Q: The target is a DUF2247 domain-containing protein from Bacillota: MDSLIFELKYDFVSKRVQLTWKDILYAINRKLLPSDSAIEHATVKVSQGEEYNQTLLDLASLYKGESVQPYLDELARLDSGQDDTILNEKWLYLVLDWVFENKDNYADPLGIVEQIYADFDYPEVIASFVRYMPSDEPPLGTLELNEARLYEKWKDYLDIQRKRFSDTNFS

The starting nanobody, numbered sequentially along its chain, is: QVQLQESGGGLVQPGGSLRLSCAASGSTSSIVLMGWYRQAPGKQRELVAAIISDGRTIYADSVKGRFTISRDNAKNTVYLQMNSLKPEDTAVYYCTALSTDAVQFYWGQGTQVTVSS

In silico complex, binder last:
């Protein structure tokens, strides 16, 4: 069920959503981000000068490959957080946006959507562009047109989520 | 690029004092933080003290009241005054600087501080 592995880039996710320490912990535990992303995020937070403390500085100063877990666990524990539902929805969006932006790297991007659907426990919000799911709409006459409609629904979902999570990035 | 040059380490008796210096050169206008970490053999590197470009300071609990960090902005140099030294302060002390241009920590070569009776 969870054999699908995505490794998103820190730069990609940080430009799209406001990242909390719970987000970073969630993503690293699910192998959606490499563990070095915690170091990168901490370095960004220190360089911005908004908040800092010893745990943050210690994380930001780690050498590549050193264990991030103790610092990340502490920072995530102290974070006034989102519930698990919001984390799941945010990372579902980020993974689907990654695949859409990089669809030329996949032989069958709609097949990847099917795998993401299963990996995120069948979220209803994306069911309308999962290729094997029943459609409420009449067929469009060709496979190419029916697939184009799925890509358009995928894009429409991303546009909605992008606006949703960009508003939380508003200072 | 930022280069860091440390000085002032050495051997000192318990209760003694040392002053470490670290001069930054290169692209120094983007440095937002300078500080000191230390690492004893077999232990994880730990923060000693840091100073932010706006003057705020951070100290590890183990050194508060004994160590003082300061910065000479004109010389892009940070100092660590270490008083009332204890054997557990024995470590290699590394100067560090964070640059906003590269969003990257830079490190010095380290200077040995040994506190032994």
């Amino acid at each position: 069920m969870d054999s699908l592995i995505f490794e998103l880039k820190y730069d990609f996710v940080s430009k799209r959503v406001q990242l909390t320490w719970k987000d970073i912990l969630y993503a690293i535990n699910r192998k959606l981000l490499p563990s070095d992303s915690a170091i990168e995020h901490a370095t960004v937070k220190v360089s911005q000068g908004e908040e800092y403390n010893q745990t943050l500085l210690d994380l930001a100063s780690l050498y590549k490959g050193e264990s991030v877990q103790p610092y990340l666990d502490e920072l995530a524990r102290l974070d006034s957080g989102q519930d698990d539902t919001i984390l799941n929805e945010k990372w579902l969006y980020l993974v689907l946006d990654w695949v859409f932006e990089n669809k030329d790297n996949y032989a069958d991007p709609l097949g990847i959507v099917e795998q993401i659907y299963a990996d995120f426990d069948y979220p209803e919000v994306i069911a309308s562009f999962v290729r094997y799911m029943p459609s409420d709409e009449p067929p469009l006459g060709t496979l190419e047109l029916n697939e184009a409609r799925l890509y358009e629904k995928w894009k429409d979902y991303l546009d909605i989520q992008r606006k949703r999570f960009s508003d939380t990035n508003f200072s | 690029q930022v280069q860091l040059q440390e000085s002032g380490g050495g051997l000192v008796q318990p209760g003694g004092s040392l002053r470490l210096s670290c001069a930054a050169s290169g692209s120094t206008s983007s440095i937002v933080l300078m500080g000191w970490y230390r690492q004893a053999p077999g232990k994880q590197r730990e923060l000693v003290a840091a100073i932010i470009s706006d003057g705020r300071t951070i100290y590890a609990d183990s050194v508060k009241g004994r160590f003082t960090i300061s910065r000479d902005n004109a010389k892009n140099t940070v100092y660590l005054q270490m008083n009332s030294l204890k054997p557990e302060d024995t470590a290699v002390y590394y100067c560090t600087a964070l640059s906003t241009d590269a969003v990257q920590f830079y490190w010095g070569q380290g200077t040995q501080v040994t506190v032994s009776s």

A: All structures and effects here come from a structure prediction model, with no binding measurements behind them.

Q: What does L33R, in the binder's CDR1, do?

A: It is predicted to be severely damaging. Leucine rests against target L57, whereas the arginine candidate has no reliable placement. A long, charged side chain probably suits this hydrophobic spot poorly. The starting design remains the current lead.

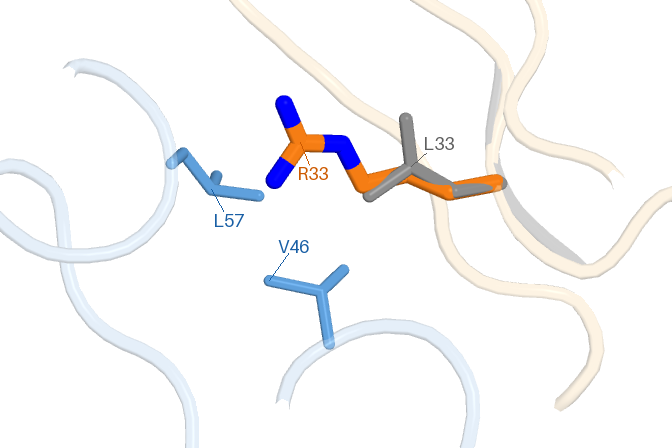
L33R is overlaid on the earlier pose near target V46 and L57, with the old side chain gray, the new one orange and target residues blue. Each close-up shows one of several predicted models, with close polar atoms joined by dashes; the text follows the consensus of the predictions, so the two can differ.

Q: And F105L, in CDR3?

A: The predicted effect is negative, so F105 stays. Its ring lies against T43, A60 and S61 on the target's helices, and with leucine the binding geometry becomes uncertain. Leucine is hydrophobic too, but may lack the breadth to cover that surface.

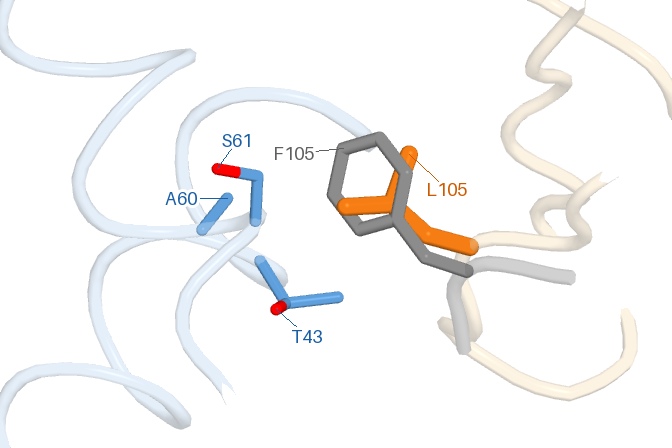
F105L is shown with target T43, A60 and S61.

Q: How does R56Y, in CDR2, fare?

A: It is predicted to be tolerated, without displacing the current lead. Arginine leans on Y52 in a target loop, while tyrosine only grazes it. Binder R45 also loses its hydrogen bond to target Y63, at no evident cost.

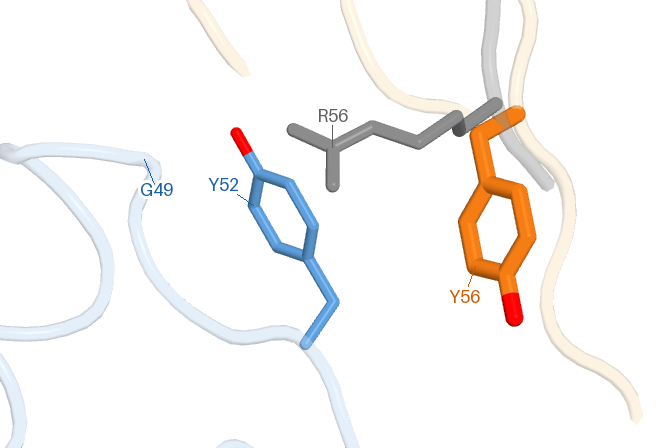
R56Y appears beside target G49 and Y52.

Q: What about R56L?

A: The prediction is essentially unchanged, and R56 stays. Leucine sits against target Y52 as arginine does, which suggests that the positive charge is dispensable here.

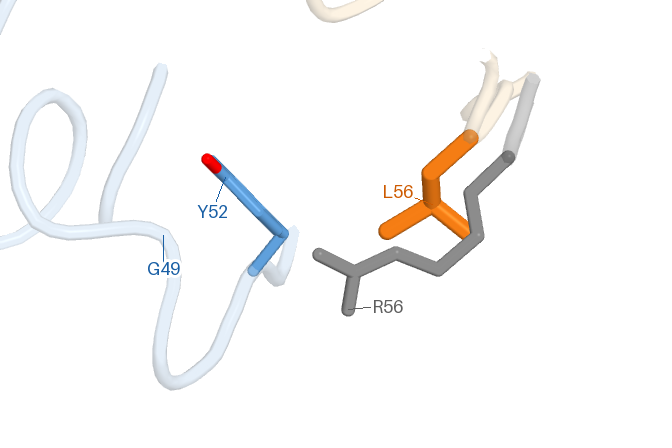
R56L appears beside target G49 and Y52.

Q: What happens with I52T, also in CDR2?

A: This swap is predicted to stabilize the complex, and it enters the current lead. Both side chains touch target Y52, but the surroundings shift. Binder Y37 gains a hydrogen bond to target D58, the backbone of binder A50 gains one to target Y52, and binder I58 trades target L57 for N53. A smaller, more polar residue may let the target loop settle differently.

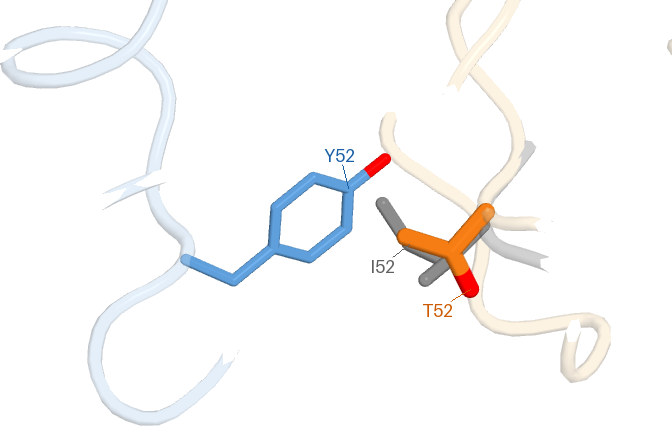
I52T is drawn with target Y52.

Q: Suppose L33Y, A50D, I58F and F105M come together, across all three CDRs?

A: The predicted effect is strongly negative, and none is kept. In the current lead, L33 meets target Y52 and L57, the A50 backbone bonds to target Y52, I58 lies along target Y52 to Q54, and F105 covers target T43, L57, A60 and S61. The candidate cannot be placed with confidence, and the blame cannot be assigned to one swap.

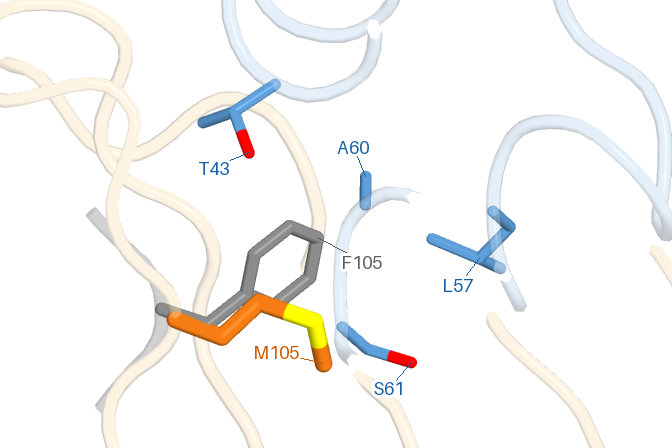
F105M is overlaid on the earlier pose among target T43, L57, A60 and S61.

Q: What does T100Q do in CDR3?

A: It is predicted to be neutral, so the current lead stands. Glutamine keeps threonine's contact with target S47 and adds a hydrogen bond to its backbone. That bond may only repay the cost of taking a flexible, polar side chain out of water.

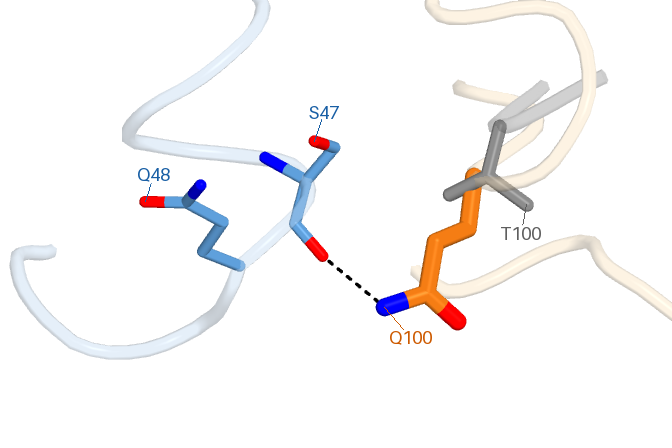
T100Q is shown near target S47 and Q48.

Q: And V103L, in the same loop?

A: It is predicted to be advantageous and is carried forward. Valine touches target T43 and V44, while leucine touches only T43, and binder F105 loses its own contact with T43. Leucine's longer reach may fit the helix better, but the contacts do not explain the gain.

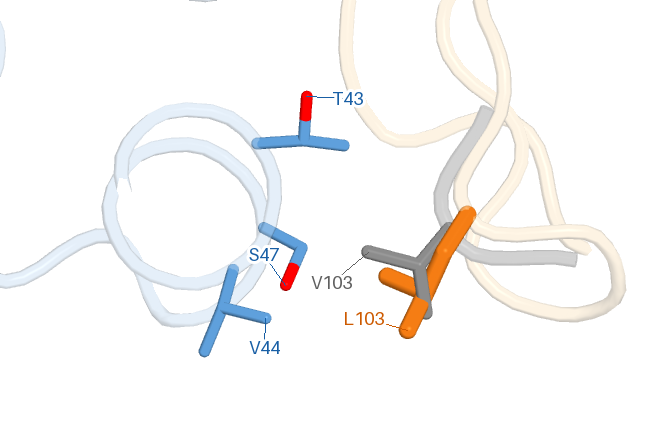
V103L is shown with target T43, V44 and S47.

Q: How about L33I in CDR1 with T100N, L103R and F105L in CDR3?

A: Together they are predicted to destabilize the complex greatly, and all are dropped. Beforehand, L33 contacts target Y52 and L57, T100 skims target S47, L103 meets target T43, and F105 spans target L57, A60 and S61. Afterwards, no dependable arrangement emerges. F105L is a plausible contributor, being unfavorable alone, but the others are not tested singly.

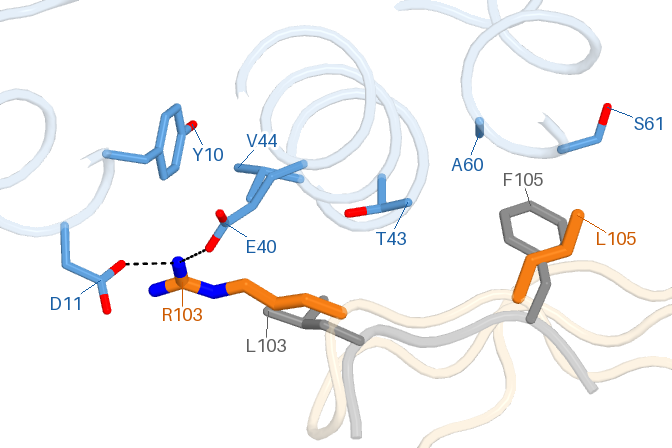
L103R and F105L appear with target residues including E40, T43, V44, A60 and S61.

Q: What about I58F and Y59R in CDR2 with L103I and F105T in CDR3?

A: This candidate is predicted to be highly damaging, so the current lead holds. Binder residue 58 exchanges target Y52 and N53 for L57, and residue 59 loses its faint touch on target Q54. Residue 103 moves from target T43 to D36 and I39. T105 bonds to the backbone of target A60 and keeps S61, but leaves L57.

New contacts form elsewhere, yet binder L33 and A50 both let go of target Y52. The interface seems to shift into a poorer fit, with no single swap identifiable as the cause.

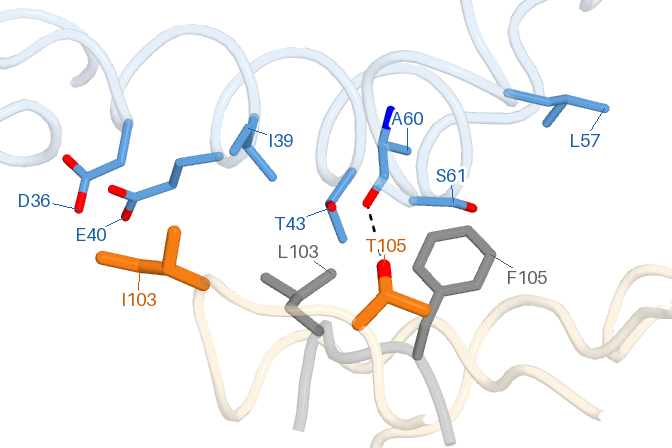
F105T and L103I appear with target residues including D36, I39, T43, L57, A60 and S61.

Q: What does F105Q do by itself?

A: Its predicted effect is sharply negative, and F105 remains. Phenylalanine lies over target L57, A60 and S61, whereas glutamine leaves the binder's position unresolved. A flexible amide is probably a poor substitute for a flat ring on this largely nonpolar patch.

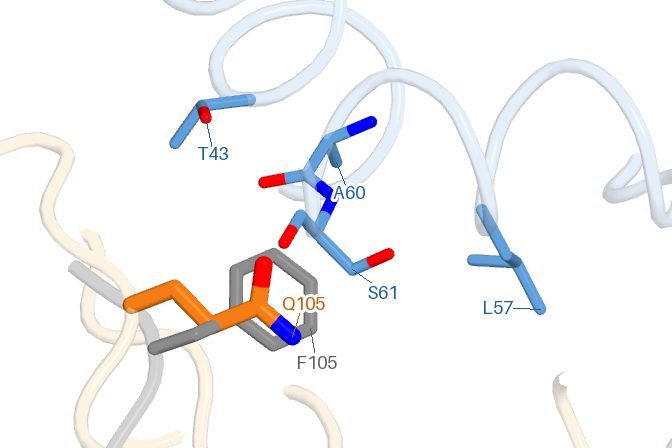
F105Q is drawn with target T43, L57, A60 and S61.

Q: And V32I in CDR1, combined with L98F, T100A and Q104R in CDR3?

A: The predicted effect is positive, and all four join the current lead. I32 rests on target S47, which valine only brushes. F98 meets target T43, V46 and S47, as leucine does. Residue 100 still hardly reaches target S47, and residue 104 goes from grazing target T43 to having no consistent partner.

Binder Y37 gains a hydrogen bond to the backbone of target D58, while binder L47, A50 and I58 lose links to target L57, Y52 and N53, respectively. The larger side chains at 32 and 98 may cover the helix more fully, but the credit belongs to the set.

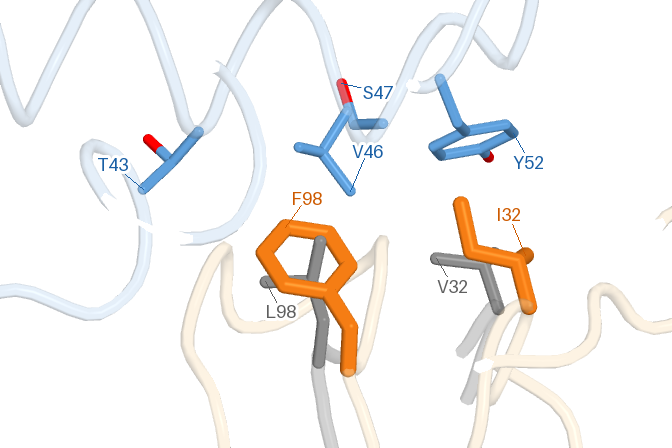
L98F and V32I are shown with target T43, V46, S47 and Y52.

Q: How does L33Y fare alone?

A: It is predicted to destabilize the complex, so L33 stays. Tyrosine contacts target Y52 and L57 just as leucine does. Binder I58 regains target N53, but binder Y37 loses its bond to the target D58 backbone. The bulkier ring may nudge the neighboring interface out of position.

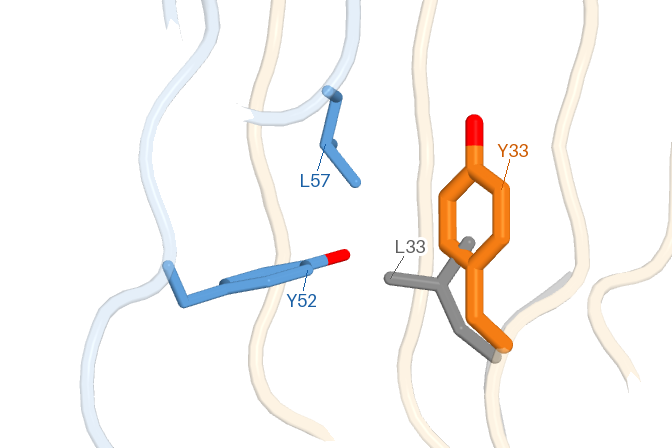
L33Y is shown with target Y52 and L57.

Q: What about T52S, in CDR2?

A: Serine is predicted to be tolerated, with no clear gain, and T52 is retained. Contact with target Y52 persists, and binder I58 picks up target N53 and L57. Either small hydroxyl side chain seems to serve.

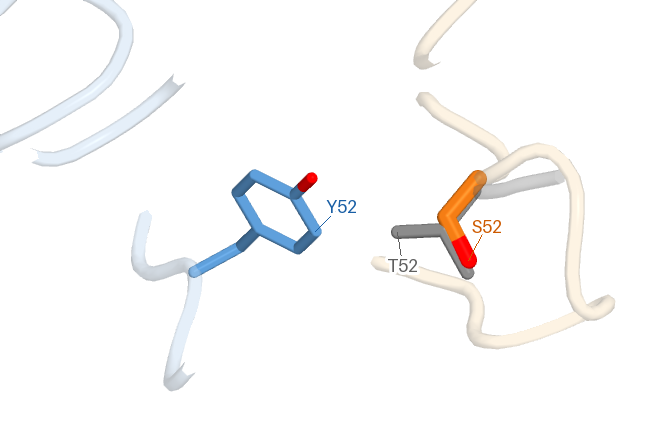
T52S is drawn with target Y52.

Q: And F105Y, in CDR3?

A: The predicted effect is neutral, leaving the current lead in place. Tyrosine keeps the ring's contacts with target A60 and S61 and adds a hydrogen bond to the target L57 backbone, while binder L33 loses target Y52. Given the results for leucine and glutamine, the aromatic ring is probably what matters.

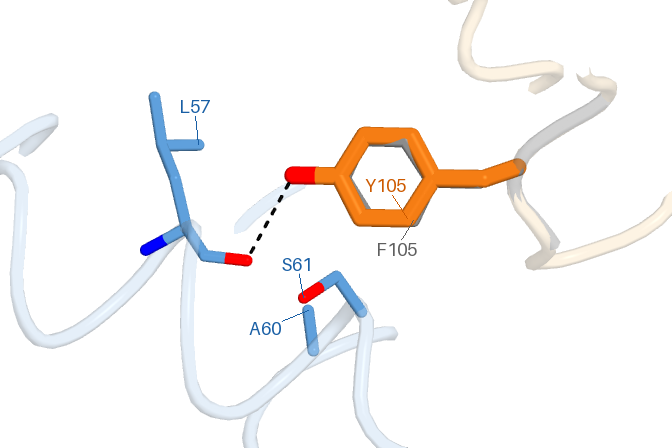
F105Y appears with target L57, A60 and S61.

Q: Which design comes out best overall?

A: The one carrying V32I, I52T, L98F, T100A, V103L and Q104R. Its predicted advantage over the start is large, and its interface is modelled with confidence.

Its sequence is: QVQLQESGGGLVQPGGSLRLSCAASGSTSSIILMGWYRQAPGKQRELVAAITSDGRTIYADSVKGRFTISRDNAKNTVYLQMNSLKPEDTAVYYCTAFSADALRFYWGQGTQVTVSS

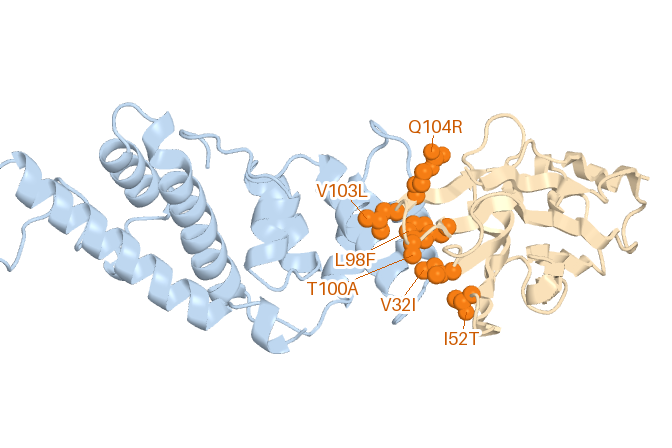
The whole final complex has the target in pale blue and the binder in pale orange, with side chains changed from the start as orange spheres.

Q: What does this target want from a binder?

A: The predictions favor hydrophobic cover for its helices. That means phenylalanine or tyrosine at binder position 105 over target A60 and S61, leucine at 33 against target L57 and Y52, and leucine at 103 on target T43. Binder I32 and F98, around target S47, are supported only as part of a group. Beside the target's Y52 loop, a small threonine or serine is favored at binder position 52, while positions 56 and 100 appear permissive.

The framework also takes part, though it is never varied. Binder Y37 hydrogen bonds to target L57 and D58, R45 bonds to the target S61 backbone and lies against Y63, L47 meets target Q54, and W107 rests on target S61.

The predictions disfavor arginine or tyrosine at 33 and the loss of the aromatic ring at 105. They also suggest that an extra hydrogen bond, as at 100 or 105, is not enough by itself to improve a design.